Substitutions in a minibinder against a nuclear transport factor 2 family protein

The target was a nuclear transport factor 2 family protein from Micrococcales.

Target sequence: MSRPFSDAERVLLQRLASAAPDAGLLLAQVALAEHDGWWFEGSQSFDIATPDHAPEYFAGRLLSDGRQIGPGCSVRVDGAKPDSDANYIGEIFLWLRDGRLTAMEYYWVTDEMPDSLPRLDQLVD

Starting binder sequence: MKLRVVLVDQGVDEDGILRYELEVVDEDGRVLARVVARVPADSDIPELFSARQELYKAAYEIIRALQ

Modelled complex:
Amino acid sequence: MSRPFSDAERVLLQRLASAAPDAGLLLAQVALAEHDGWWFEGSQSFDIATPDHAPEYFAGRLLSDGRQIGPGCSVRVDGAKPDSDANYIGEIFLWLRDGRLTAMEYYWVTDEMPDSLPRLDQLVD
Amino acid sequence: MKLRVVLVDQGVDEDGILRYELEVVDEDGRVLARVVARVPADSDIPELFSARQELYKAAYEIIRALQ
């Protein structure tokens, strides 16, 4: 069962969508979409349920499995500082299929899985 | 040198094998390594994600160690 995004989730999704070409299309999807479940216990990645009346977005990079990679950011410990080994956490980005959002993925290269979604000040385009 | 790891492609081939392609890139976008991995597509979803997540970490750490 899907649920509305929390305030923090919505702000993060809007931030990611705003970096895209034709950001208005993805922002309209975020406004209509819902959180459709974390990928597993403790995951900071989640599925997105986007209704089929939402505007389509096709500018993402198409993969061999038919999904699209939408906009994303690098995640740093401190987004105001340059990248370094100590400052890089990983990447966070939006998945699409058939022009509509399906998930947000947050992956990491640190020893520990992140225990929370990144703050906006950790994101670097 | 500052590094990122990125997903370039994923798909299922005609043998039912899930294929990932990852790149380790520097701050200028130059590709330092390209990793192709194949895993059975019939694995459950947590197992498939865990495998890709381990590839991100391993690829990053290997290239970092060589720098």

All structures and binding effects described here came from computation rather than measurement.

The first mutant changed binder lysine 2 to histidine, valine 6 to tryptophan, leucine 7 to tryptophan and glutamine 53 to phenylalanine. On the target, Lys2 had touched Asp83, Val6 had grazed Tyr107, Leu7 had rested against Ile69 and Trp95, and Gln53 against Trp108. The substitutions made predicted binding much weaker. No reliable pose emerged, perhaps because two tryptophans crowded the binder's first strand.

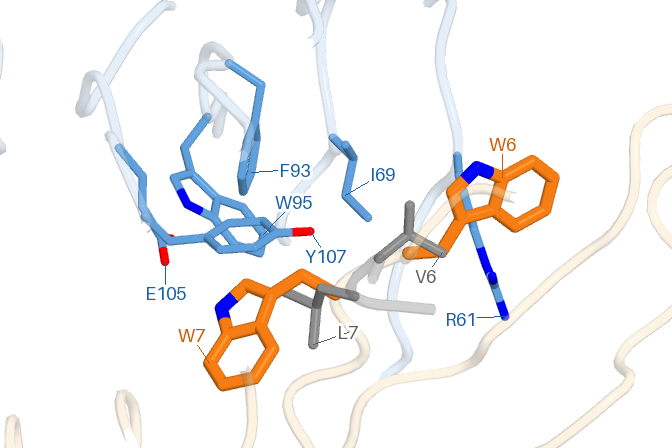
Leucine 7 and valine 6 to tryptophan, with old side chains gray, new ones orange, and target residues including Ile69, Trp95 and Tyr107 blue. In every panel, a dashed line is a polar contact in that particular model; the text counts only contacts that most of the models share.

Binder arginine 4 to glycine replaced a strand residue that contacted target Ser74 and Tyr88 and formed a salt bridge with Glu91. Seemingly, this mutant's predicted affinity was far below the running best's. Those contacts vanished, as did binder Val5's backbone hydrogen bonds to target Tyr88 and Tyr107, suggesting that arginine anchored this end of the strand.

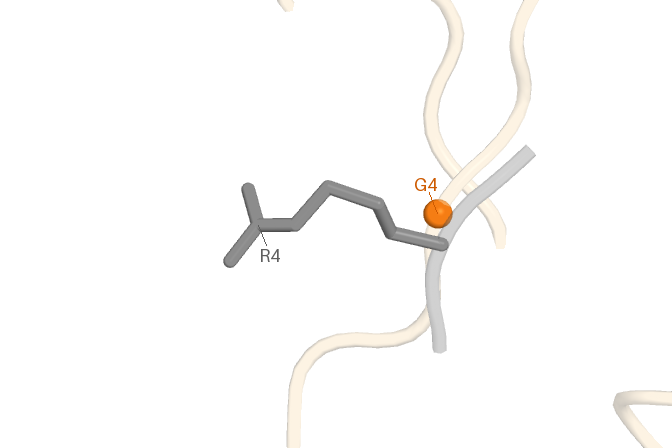
Arginine 4 to glycine, with the old binder laid onto the new pose.

The next mutant changed valine 6 to isoleucine, glutamine 10 to valine, leucine 22 to valine and phenylalanine 49 to tyrosine. On the target, Val6 had grazed Tyr107, Gln10 had contacted Ser64, Asp65 and Trp95, Leu22 nothing, and helical Phe49 Trp39, Phe40, Glu105 and Trp108. In the model it looked like a better binder, and it became the running best. Ile6 reached target Glu91, Val10 met target Leu63 while keeping the backbone pairing, and Tyr49 retained target Trp39 and Phe40. Beta-branched residues suit strands, which may have helped, although no substitution was isolated.

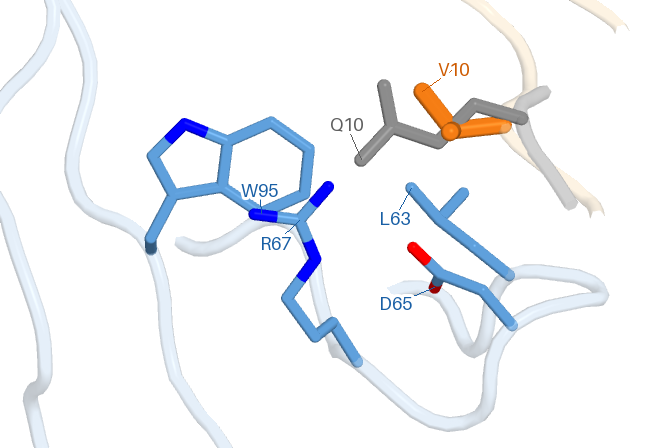
Glutamine 10 to valine, with target Leu63, Asp65, Arg67 and Trp95.

Binder lysine 2 to alanine, aspartate 44 to glutamate and glutamate 61 to lysine came next. Lys2 had touched target Asp83, Asp44 had no lasting partner, and helical Glu61 lay near target Asp111. The set strengthened predicted binding and was carried forward. Ala2 kept its contact, while Lys61 formed a salt bridge with target Asp111 and binder Lys57 bonded to that residue's backbone. Turning repulsion into attraction plausibly contributed.

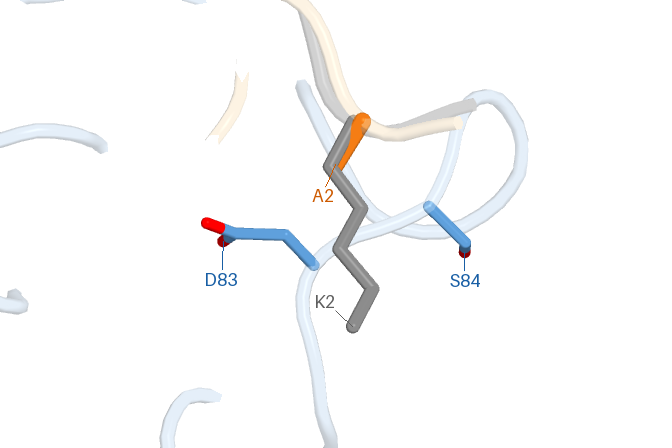
Lysine 2 to alanine, with target Asp83 and Ser84.

Leucine 3 to methionine, valine 8 to leucine and glutamine 53 to leucine altered binder residues that, respectively, grazed target Tyr88, bonded through the backbone to Arg61, and bonded to Trp108's backbone. Together they made computed binding much weaker. Leu53 lay against target Tyr107 and Trp108, but both hydrogen bonds were gone, and nonpolar contact apparently could not compensate.

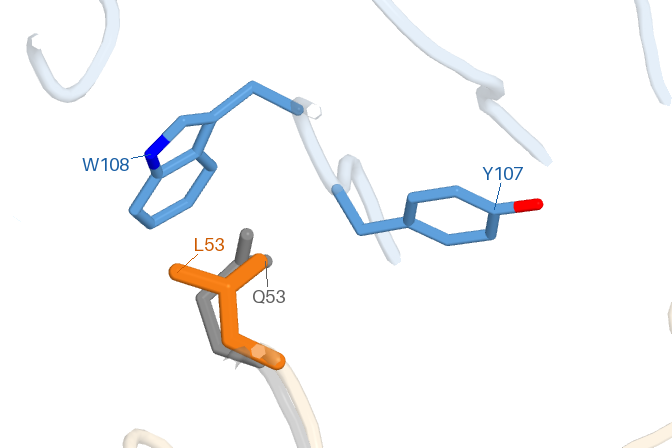
Glutamine 53 to leucine, with target Tyr107 and Trp108.

Another mutant combined arginine 4 to glutamine, leucine 7 to glutamine and tyrosine 56 to tryptophan. Arg4 had paired with target Glu91, Leu7 had lain against target Ile69 and Trp95, and helical Tyr56 had touched target Tyr107 and hydrogen-bonded to Glu105. Its predicted affinity seemed far lower than the running best's. It could not be placed reliably, possibly reflecting lost charge pairing and a polar group in a hydrophobic patch.

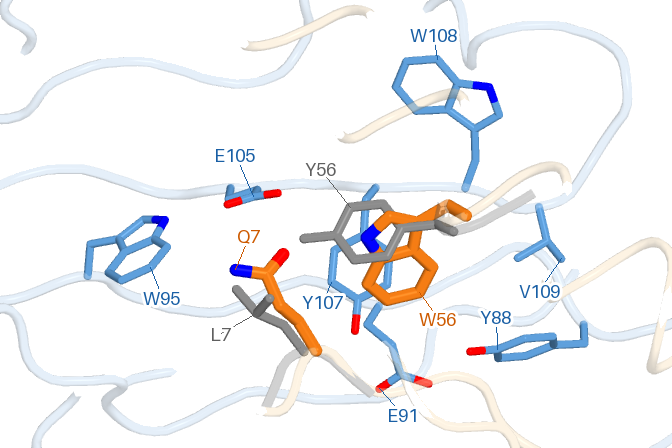
Leucine 7 to glutamine and tyrosine 56 to tryptophan, laid onto the earlier pose, with target Trp95, Glu105 and Tyr107.

Binder leucine 3 to isoleucine, arginine 4 to phenylalanine, valine 10 to isoleucine and glutamine 53 to arginine followed. The old residues' target partners included Tyr88 (faintly), Glu91, Leu63 and Trp108, respectively. As modelled, this looked like a far worse binder than the running best. Its pose was uncertain, leaving the loss of Arg4's salt bridge as only one possible cause.

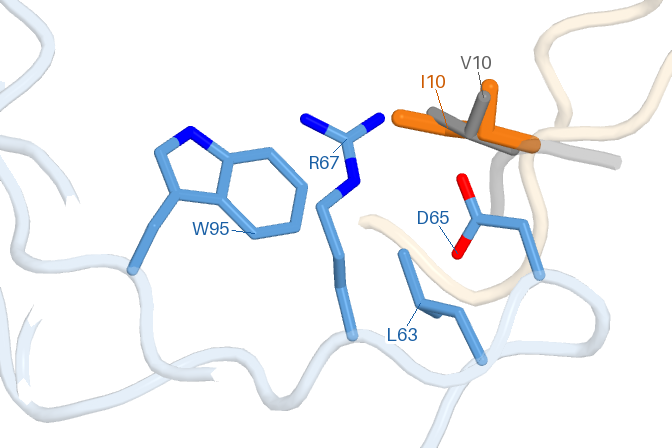
Valine 10 to isoleucine, with target Leu63, Asp65, Arg67 and Trp95.

Glutamate 27 to aspartate shortened a binder loop residue with no lasting target contact. It left predicted binding essentially unchanged and was not kept. Asp27 also found no partner, as might be expected of a conservative change outside the interface.

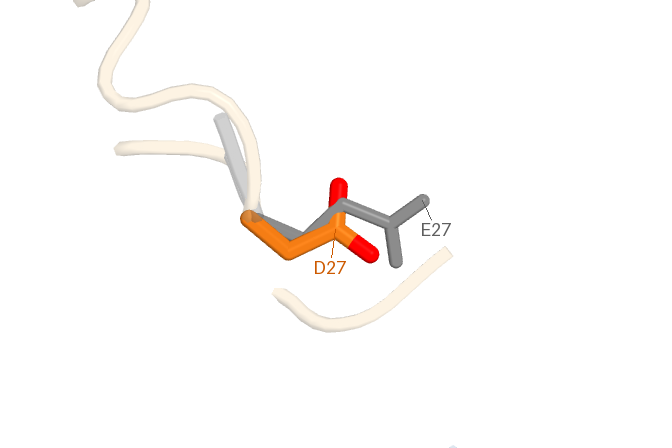
Glutamate 27 to aspartate in close-up.

The next mutant changed glutamate 14 to lysine, glutamine 53 to histidine, tyrosine 56 to alanine and lysine 57 to arginine. Glu14 had no target partner, while the three helix residues had covered target Glu105, Tyr107, Trp108, Val109 and Asp111. The substitutions made predicted binding weaker. His53 still bonded to target Trp108 and Arg57 paired with target Asp111, but Ala56 only skimmed the surface. Losing the tyrosine may have outweighed the new salt bridge.

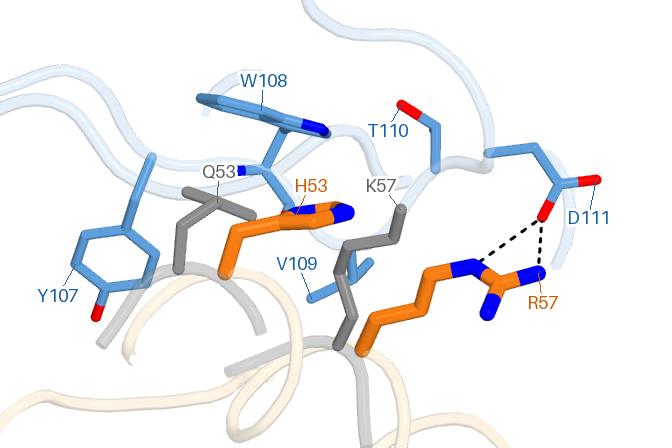
Lysine 57 to arginine and glutamine 53 to histidine, with target Trp108, Val109 and Asp111.

Tyrosine 56 to methionine, lysine 57 to arginine and lysine 61 to arginine also altered the binder's helix. Tyr56 had engaged target Glu105 and Tyr107, and both lysines target Asp111. Seemingly, computed affinity fell far below the running best's. No dependable pose was found; since both charges were preserved, the missing tyrosine was the likelier cause.

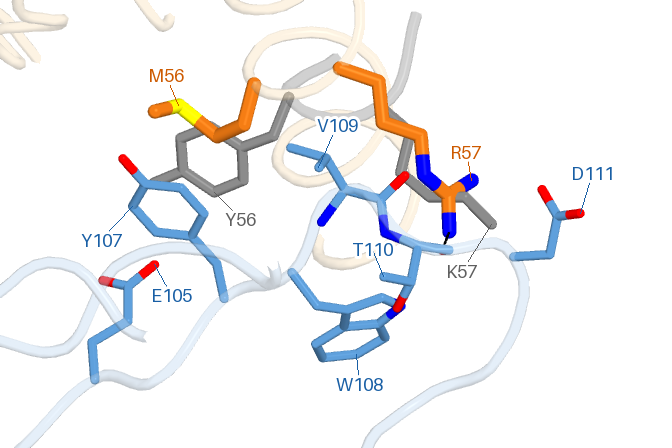
Lysine 57 to arginine and tyrosine 56 to methionine, with target Glu105, Tyr107 and Asp111.

Isoleucine 45 to proline changed a binder loop residue with no lasting target contact. In the prediction this looked like a better binder, and it became the running best. Pro45 had no partner either, but binder Glu44 gained a salt bridge with target Arg67, and binder Gln53 met target Tyr107. Proline may have stiffened the loop in a favorable shape.

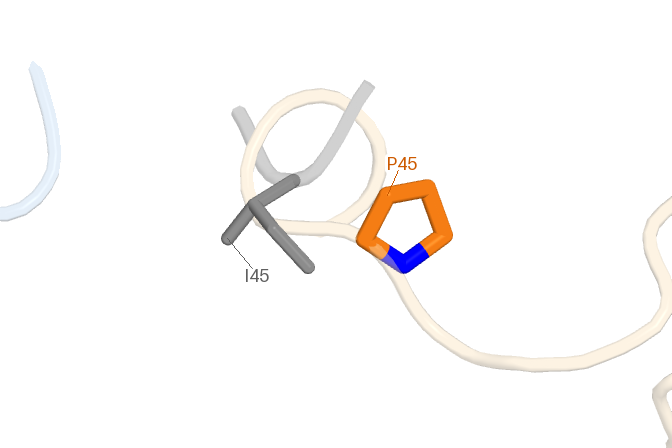
Isoleucine 45 to proline, with the old binder laid onto the new pose.

Binder leucine 3 to glycine, valine 5 to asparagine, isoleucine 6 to valine and arginine 64 to alanine came together. On the target, Leu3 had grazed Asp83 and Tyr88, Val5 had rested against Tyr107 and Val109, Ile6 against Glu91, and Arg64 against Asp85. The set greatly weakened predicted binding. Asn5 kept its backbone bonds but lost target Val109, Val6 and Ala64 made only glancing contacts, and binder Leu7 lost its bond to target Tyr107. The strand probably fitted more loosely.

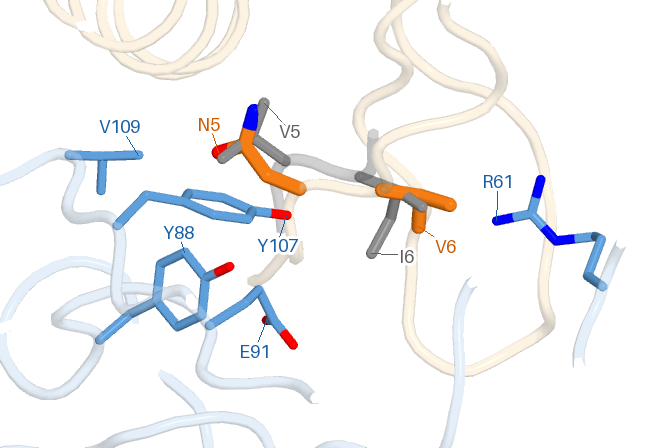
Valine 5 to asparagine and isoleucine 6 to valine, with target Tyr88, Glu91, Tyr107 and Val109.

Another mutant carried glutamate 44 to tyrosine, tyrosine 56 to isoleucine and tyrosine 60 to leucine. Glu44 had paired with target Arg67, and the tyrosines had hydrogen-bonded to target Glu105 and Asp85. The substitutions made modelled binding much weaker. No trustworthy pose remained, perhaps because the salt bridge was no longer possible and aliphatic side chains cannot supply those hydrogen bonds.

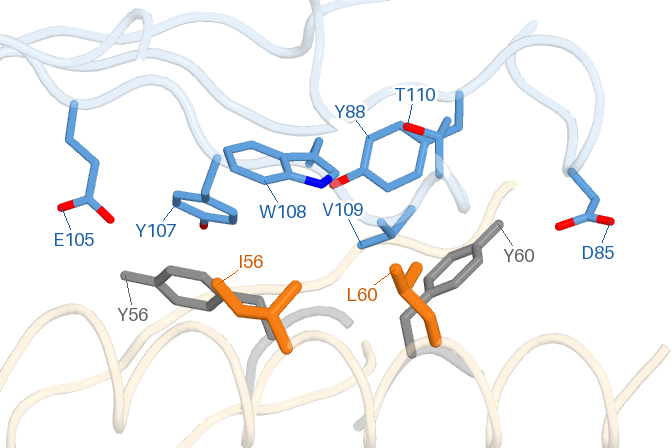
Tyrosine 56 to isoleucine and tyrosine 60 to leucine, laid onto the earlier pose, with target Asp85, Tyr88, Glu105 and Tyr107.

Alanine 2 to lysine, valine 10 to glutamine and tyrosine 49 to phenylalanine restored the binder's starting residues at positions touching target Asp83, Leu63 and Trp39, respectively. Predicted affinity seemed lower than the running best's. The original contacts returned, but binder Leu7 lost its bond to target Tyr107 and binder Glu44 its bridge to target Arg67, suggesting an indirect cost.

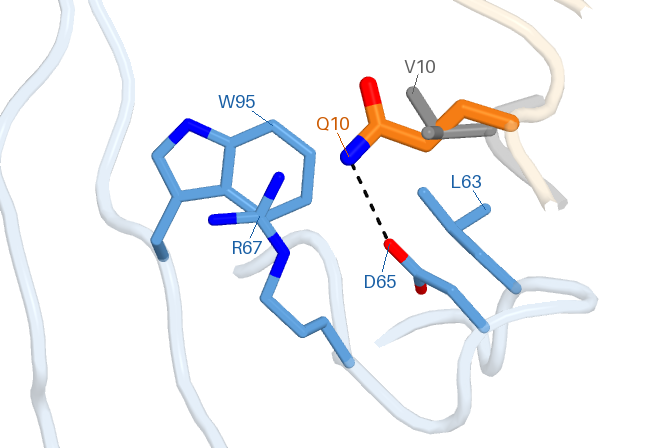
Valine 10 to glutamine, with target Leu63, Asp65, Arg67 and Trp95.

Alanine 2 to valine, tyrosine 49 to serine and arginine 52 to lysine replaced binder residues contacting target Asp83, Trp39 and Glu105, respectively. The modelled mutant looked like a worse binder than the running best. Val2 added target Ser84 and Lys52 kept the salt bridge, but Ser49 lost contact, probably being too small to replace a ring.

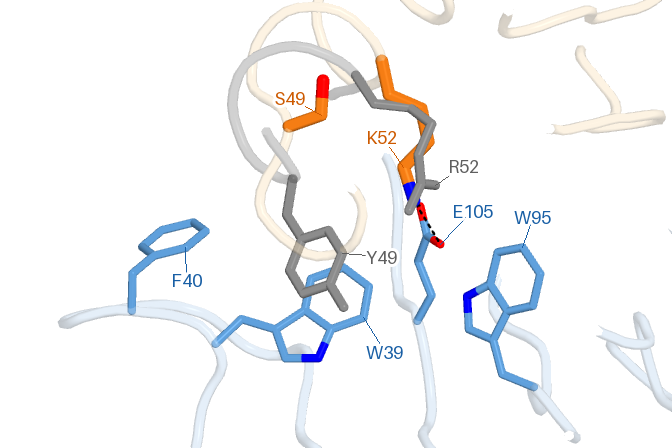
Arginine 52 to lysine and tyrosine 49 to serine, with target Trp39, Phe40 and Glu105.

Binder alanine 2 to asparagine, valine 5 to aspartate, aspartate 9 to isoleucine and glycine 11 to arginine followed. On the target, Ala2 had touched Asp83, Val5 had bonded to Tyr88 and Tyr107, Asp9 to Ser64, and Gly11 had grazed Ser64 and Asp65. The set sharply weakened computed binding. The pose shifted, and of the new residues only Ile9 even brushed the target. A charge at nonpolar position 5 and the loss of Asp9's hydrogen bonds may have unseated the strand.

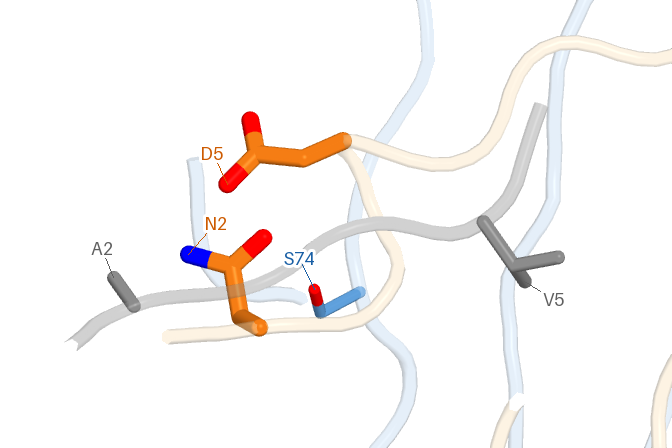
Valine 5 to aspartate and alanine 2 to asparagine, with target Ser74 and the old binder laid onto the new pose.

Tyrosine 56 to arginine replaced the binder ring that lay against target Tyr107 and bonded to Glu105. It made predicted binding much weaker. No reliable pose emerged despite the nearby acid, suggesting that the site depended on tyrosine's shape and hydroxyl more than on opposite charge.

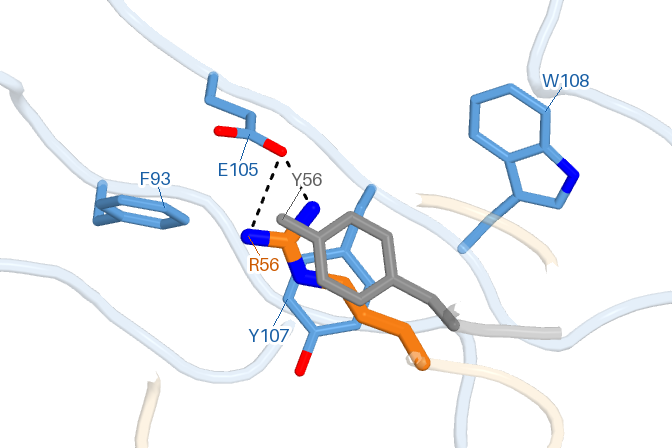
Tyrosine 56 to arginine, with target Phe93, Glu105, Tyr107 and Trp108.

Arginine 4 to isoleucine, leucine 7 to isoleucine and valine 8 to proline altered the binder's first strand. Arg4 had paired with target Glu91, and the other two had made backbone bonds to target Arg61. Seemingly, predicted affinity was far lower than the running best's. The binder shifted, bringing Ile7 to target Leu63 and Pro8 to target Arg67 and Trp95, and binder Val5 lost its backbone bonds. The missing arginine and proline's lack of an amide hydrogen may both have contributed.

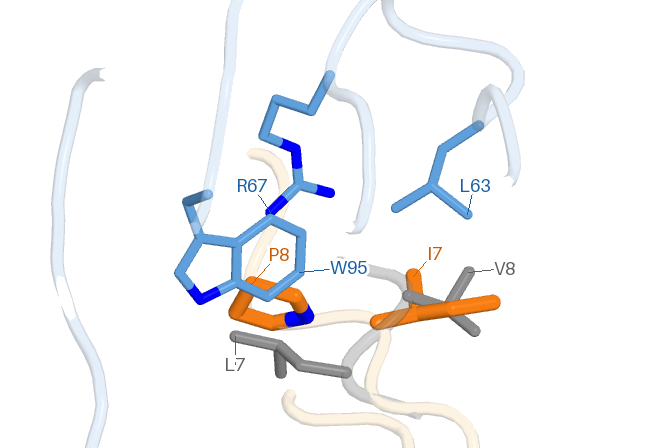
Leucine 7 to isoleucine and valine 8 to proline, with target Leu63, Arg67 and Trp95 and the old binder laid onto the new pose.

The overall best design carried Ala2, Ile6, Val10, Val22, Glu44, Pro45, Tyr49 and Lys61. It was predicted to bind far better than the start, with a confidently modelled interface.

Final binder sequence: MALRVILVDVGVDEDGILRYEVEVVDEDGRVLARVVARVPADSEPPELYSARQELYKAAYKIIRALQ

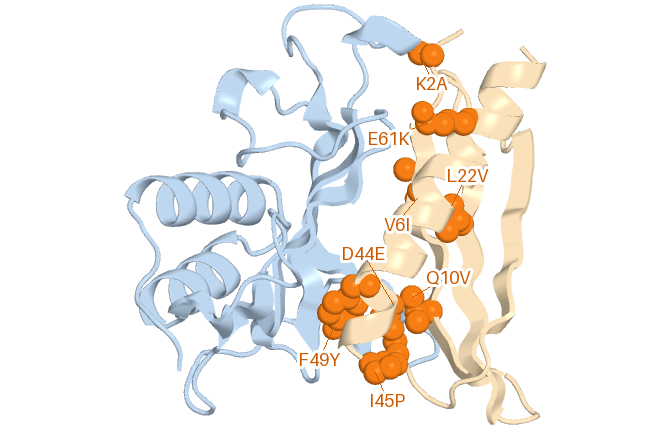
The final complex, with the target pale blue, the binder pale orange and substituted side chains as orange spheres.

The predictions favored a binder strand running through positions 4 to 10 with its backbone hydrogen bonds intact, arginine at 4 for target Glu91, aspartate at 9 for target Ser64, and moderately sized nonpolar residues at the others, including leucine at 7 against target Ile69 and Trp95. On the helix they favored tyrosines at 49, 56 and 60 against target aromatics, a hydrogen-bonding residue at 53, and positive charges at 52 and 61 facing target Glu105 and Asp111. In the loop, they favored proline at 45 beside an acid reaching target Arg67. Single substitutions supported Arg4, Pro45 and Tyr56, while the other preferences rested on contacts and combined changes. The predictions argued against replacing those three, and against putting tryptophan, glycine or proline into the contacting strand or polar side chains at 5 and 7.